# Substitutions in a minibinder against an IPT/TIG domain-containing protein

The target was an IPT/TIG domain-containing protein from Enhygromyxa salina.

Target sequence: MLLAVSSCGPPELEVVGGSVPRSGGVELKLLGDFGGHGAVIVLIDGVPAHGAVVESPHLLRVRVPPLPRAGTVDVELSFADGARMELNEALVVRAPDVDVSP

Starting binder sequence: SSEEKRELFREIDEILEKYRKVSGNPRQLRTAMRAALYHWREFQEAEERGEESPYSEEDMRQLLEAIRQFYEANKRRKRERERERERERER

All structures and outcomes described here came from computation, and none was measured in the laboratory.

Round 1. The substitution Q69->N, in helix 3 of the binder, was expected to give a much weaker binder. Q69 had rested against target A39 and hydrogen-bonded to its backbone, whereas the variant could not be placed reliably on the target. Asparagine keeps the amide but is one methylene shorter, so it may have fallen short of that backbone. The starting sequence remained the working design.

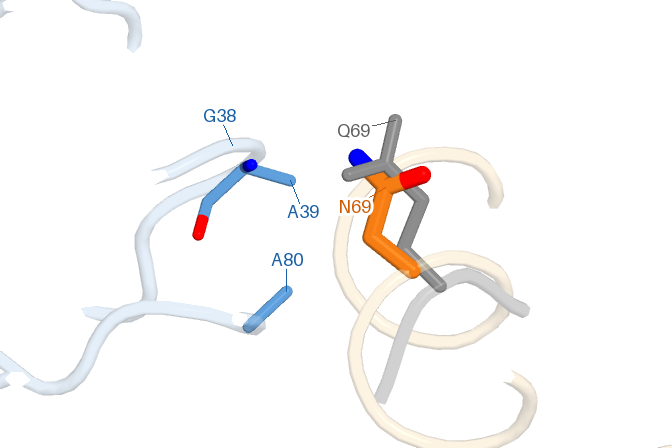
Q69->N near target G38, A39 and A80, with the variant overlaid on the earlier pose, the old side chain in gray, the new one in orange and target residues in blue. Each close-up shows one of several predicted models, with close polar atoms joined by dashes; only those that persist from model to model count as bonds in the text.

Round 2. A35->D and E42->L in helix 2 came with F70->E in helix 3. The variant was expected to be a far weaker binder and was dropped. A35 had packed against target I41 and P48, and F70 against target I41, F79 and A80, while E42 had no consistent partner. No credible binding mode remained. Burying carboxylates against this nonpolar surface was probably costly, although no substitution was tested separately.

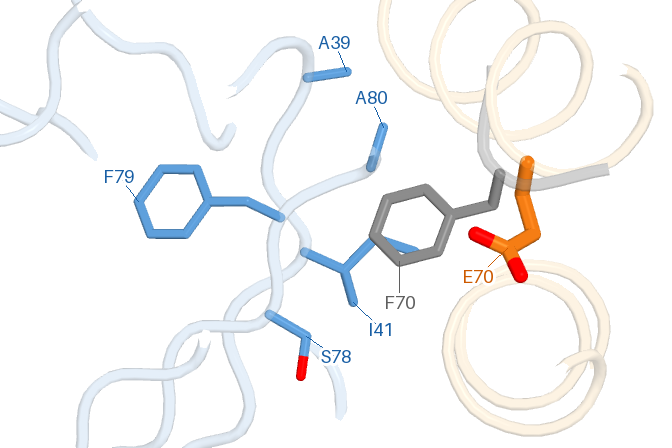
F70->E, overlaid on the earlier pose, with target A39, I41, S78, F79 and A80.

Round 3. With R27->Q and A35->I, both in helix 2, a much weaker binder was expected, and neither was kept. R27 had formed a salt bridge with target E76 while lying against the like-charged R84. Glutamine could not supply that ion pair, and isoleucine may have been too bulky for alanine's place against target I41 and P48. Either could explain why the variant's position on the target became uncertain.

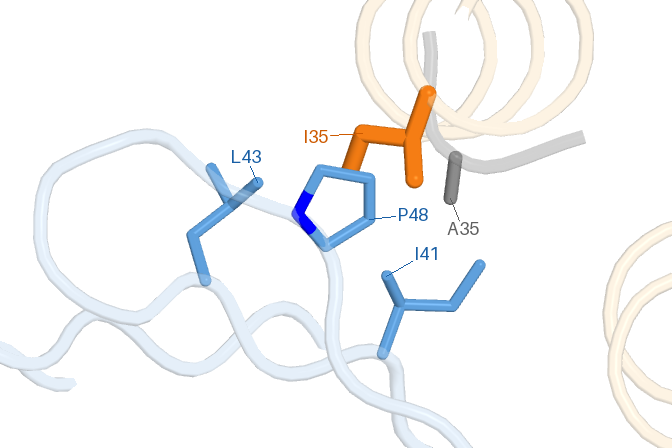
A35->I beside target I41, L43 and P48.

Round 4. P54->S, in the loop before helix 3, and A66->R, within that helix, were together expected to make a far weaker binder and were discarded. P54 had only grazed target R63, and A66 had lightly touched target A39, V40 and I41. The variant gave no dependable complex. Arginine may have lacked room, or losing proline may have loosened the loop.

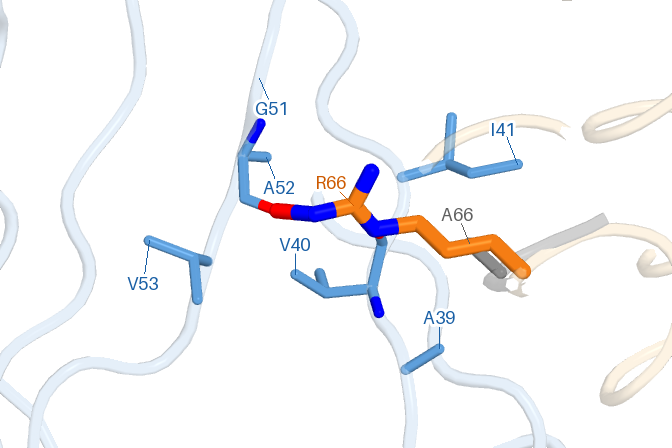
A66->R with target A39, V40, I41, G51, A52 and V53.

Round 5. The loop substitution Y55->R gave what was expected to be a much weaker binder, leaving the working design unchanged. The tyrosine had lain against target H50, and with arginine the binder had no well-defined placement. A flexible, positively charged side chain seemed a poor replacement for an aromatic ring beside this histidine.

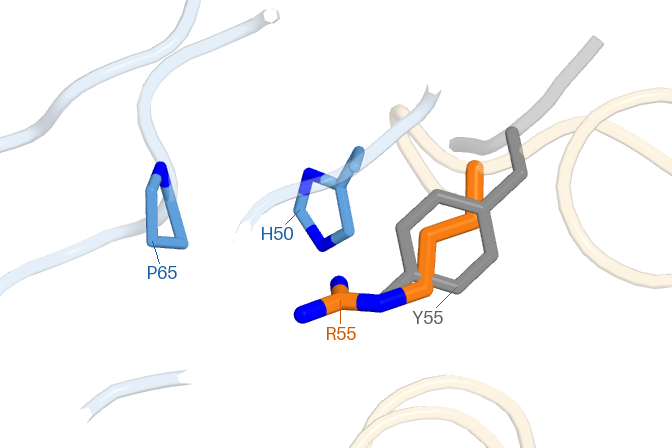
Y55->R near target H50 and P65.

Round 6. Y55->K was paired with Q69->R, and the result, expected to be a far weaker binder, was set aside. The packing against target H50 and the hydrogen bond to target A39 could no longer be assessed, because the whole arrangement was uncertain. Both positions had already proved sensitive, so either substitution might have been enough.

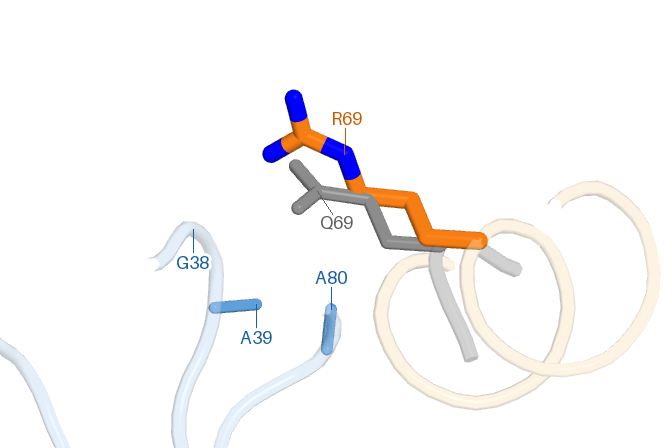
Q69->R, superimposed on the earlier pose, near target G38, A39 and A80.

Round 7. On its own, F70->L was expected to produce a much weaker binder, and it was not retained. The phenyl ring had covered target I41, F79 and A80, but the leucine variant found no convincing fit. Since leucine is also nonpolar, the patch appeared to need the size or flat shape of the ring as well as its hydrophobicity.

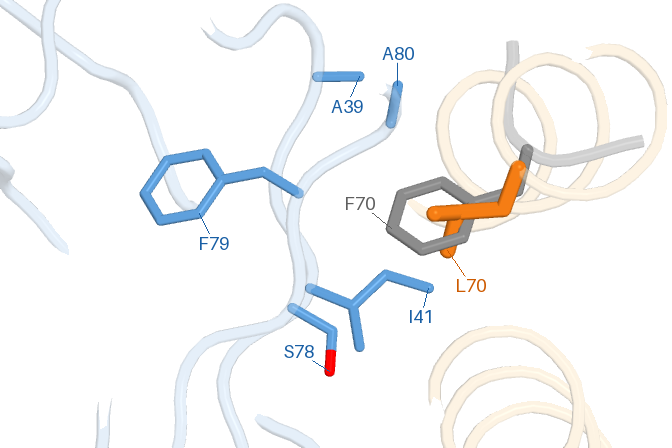
F70->L with target A39, I41, S78, F79 and A80.

Round 8. This round combined T31->G in helix 2 with Q69->E and F70->Y. A far weaker binder was expected, so the combination was rejected. T31 had brushed target I41 and S78, while Q69 had held target A39 and F70 the patch around target F79. The new contacts could not be modelled reliably. Glycine may have destabilized the helix, or the tyrosine hydroxyl may have been hard to bury, but the round could not separate the three effects.

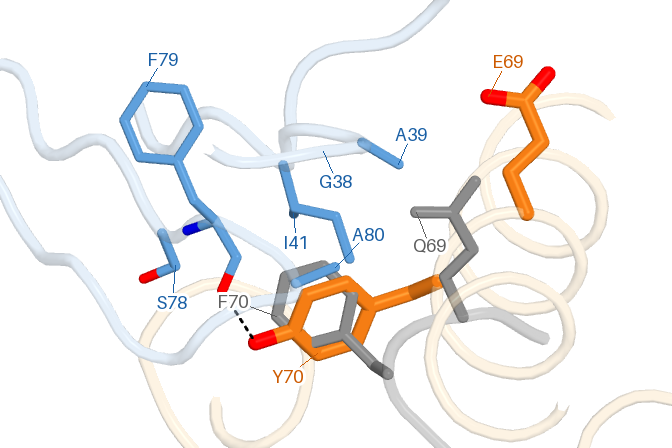
F70->Y and Q69->E with target G38, A39, I41, S78, F79 and A80.

Round 9. Q69->E alone was expected to make a much stronger binder, and this variant became the working design. Glutamate, which matches glutamine in length, kept both the packing and the backbone hydrogen bond at target A39. Elsewhere, binder Q28 gained hydrogen bonds to the backbone of target F79 and A80, and binder E42 to target H50. A carboxylate is a good acceptor for a backbone NH and may have helped to seat the whole binder. The loss in round 8 therefore probably involved T31->G, F70->Y or both.

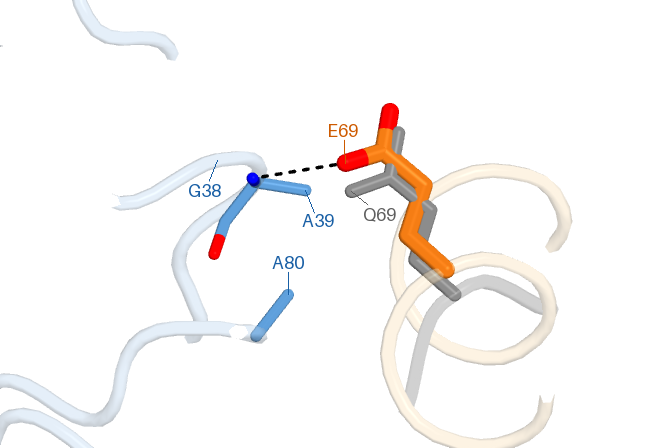
Q69->E beside target G38, A39 and A80.

Round 10. Compared with the new working design, the F70->H variant was expected to be a far weaker binder, so phenylalanine stayed. Histidine still lay against target I41, F79 and A80, reached V40, and hydrogen-bonded to the side chain and backbone of S78. Binder A66 also settled against target I41. However, binder T31 lost its packing there, and the hydrogen bonds from binder R34 to the target G46 backbone and from binder E42 to target H50 disappeared. The new bonds apparently did not repay those losses and the burial of a polar ring.

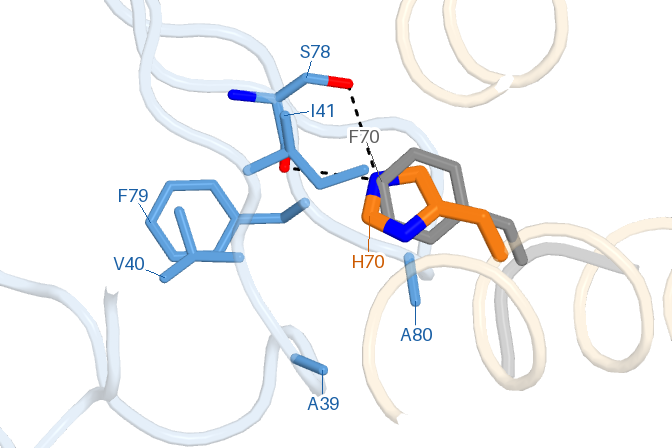
F70->H among target A39, V40, I41, S78, F79 and A80.

Round 11. L37->A and H39->M, both in helix 2, were expected to yield a stronger binder and were carried forward. Position 37 had no lasting target contact before or after. H39 had touched target P48 and H50, whereas methionine touched only P48, and binder E42 lost its hydrogen bond to H50. Meanwhile, binder T31 gained packing against target L43 and S78 and a hydrogen bond to E76. Methionine may have suited the nonpolar proline ring and let the helix settle differently, though L37->A could also have contributed.

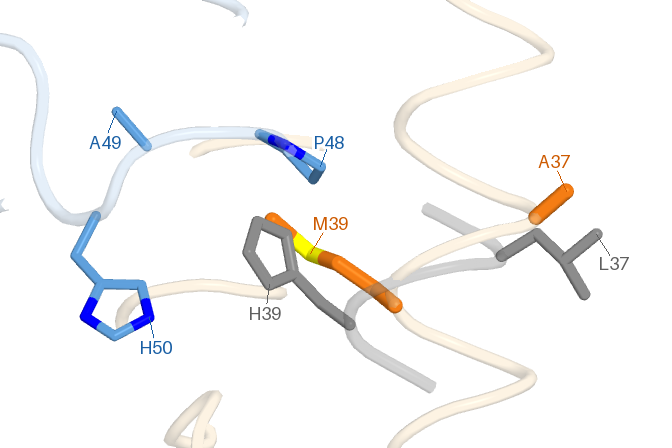
H39->M and L37->A, shown with target P48, A49 and H50.

Round 12. R34->K in helix 2 was tried with A66->G and F70->W. The variant was expected to be a weaker binder and was not adopted. R34 had packed against target G46 and hydrogen-bonded to its backbone, but lysine merely grazed L43. Of alanine's light contacts, glycine kept only that with target A39. Tryptophan preserved most of the ring's packing and bonded to the target A39 backbone, while binder Q62 bonded to that of target A52. Losing the G46 contact or making helix 3 more flexible may have outweighed these additions.

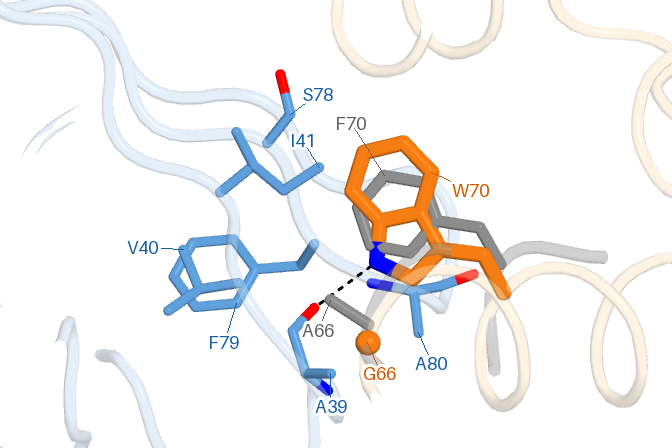
F70->W and A66->G with target A39, V40, I41, S78, F79 and A80.

Round 13. After I15->L in helix 1 and E65->R in helix 3, the binder was expected to be about as strong as before, and the working design stayed as it was. Neither position engaged the target consistently in either form, which probably explains why even a charge reversal was tolerated. Binder Q62 again gained a hydrogen bond to the target A52 backbone, without evident benefit.

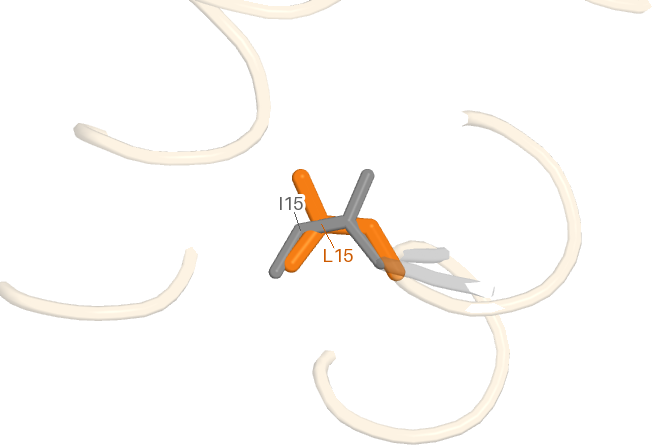
I15->L, with no target residue near enough to be drawn.

Round 14. Q28->W and Y38->T, in helix 2, were expected to leave a much weaker binder and were discarded. Tryptophan kept glutamine's hydrogen bond to the target F79 backbone and added packing against I41, S78 and F79, but binder F70 lost its hold on target A39, I41 and S78. Threonine retained tyrosine's contact with target P48 but no longer reached V47. The large indole may have competed with F70 for the same surface, compounding the loss at position 38.

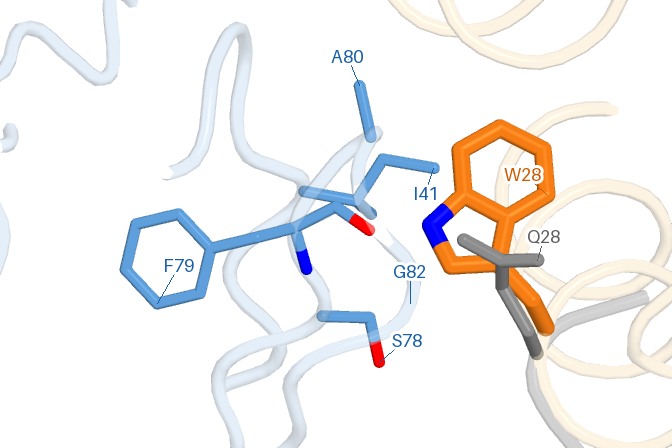
Q28->W with target I41, S78, F79, A80 and G82.

Round 15. A variant carrying Q28->L, Y55->W and F70->L was expected to be a far weaker binder and was dropped. L28 traded the backbone hydrogen bond at target F79 for packing against S78 and A80. W55 still lay against target P48 and H50 but lacked tyrosine's bond to the P48 backbone, and L70 no longer reached target S78 or F79. Hydrogen bonds from binder T31 to target E76 and from the binder P54 backbone to target H50 also vanished. Round 7 made F70->L a likely contributor.

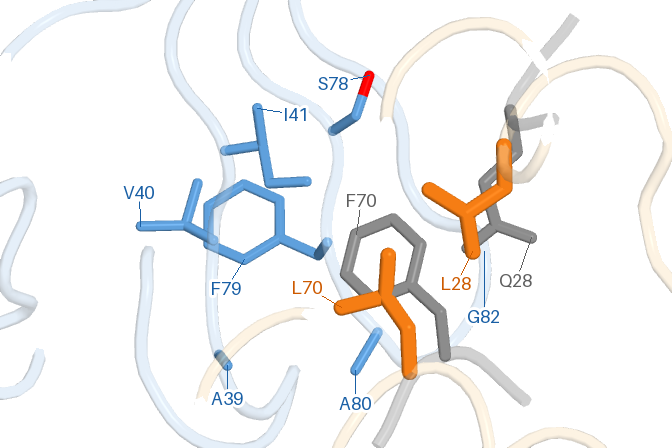
F70->L and Q28->L with target A39, V40, I41, S78, F79, A80 and G82.

Round 16. Y19->L in helix 1, E47->L in helix 2 and P54->T in the loop were expected to give a stronger binder, and all entered the working design. Positions 19 and 47 had no regular target partner in either form. Threonine preserved proline's backbone hydrogen bond to target H50 and its packing against P66, and added a side-chain hydrogen bond to H50. Binder Q62 gained a bond to the target A52 backbone, while F70 lost contact with target A39. The new hydroxyl offered the most direct explanation, but its effect was not isolated.

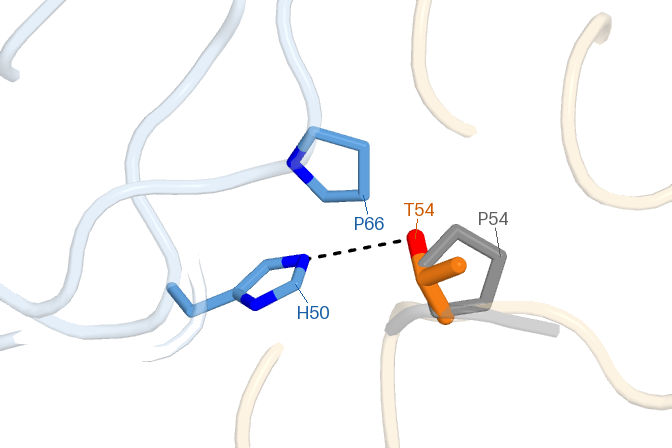
P54->T beside target H50 and P66.

The best design overall carried Y19->L, L37->A, H39->M, E47->L, P54->T and Q69->E. It was expected to be a much stronger binder than the starting design, and its interface was predicted with confidence.

Final binder sequence: SSEEKRELFREIDEILEKLRKVSGNPRQLRTAMRAAAYMWREFQEALERGEESTYSEEDMRQLLEAIREFYEANKRRKRERERERERERER

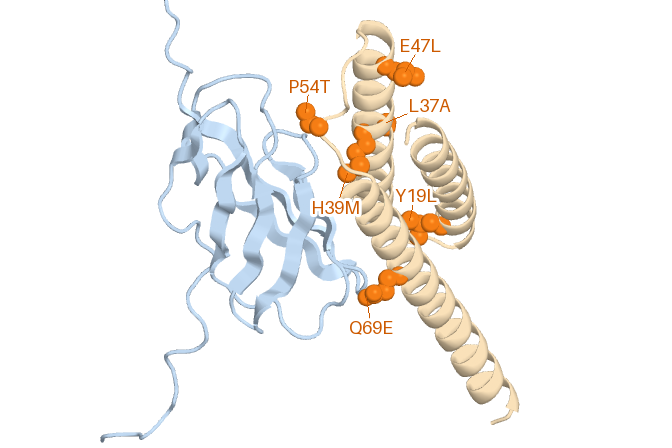
The whole final complex, with the target in pale blue, the binder in pale orange and the side chains that differ from the start as orange spheres.

Against this target, the predictions favored nonpolar packing surrounded by hydrogen bonds, many of them to the target backbone. In binder helix 3, that meant phenylalanine at 70 over target I41, S78, F79 and A80, and glutamate at 69 against target A39. These were the preferences best supported by single substitutions, together with tyrosine at 55 beside target P48 and H50. Evidence from combined substitutions favored a small A35, an aromatic Y38 and a nonpolar M39 around target P48, as well as a small A66. It also favored hydrogen-bonding side chains at binder Q28, T31 and T54, facing the target's F79 and A80 backbone, E76 and H50, respectively.

The predictions disfavored a shortened side chain at 69, an aliphatic or polar one at 70, and a positive charge at 55. Less certainly, they disfavored bulk or charge at 35 and 66, and a large residue at 28 that could crowd F70. Added contacts did not improve predicted binding when they came at the expense of the packing around target I41.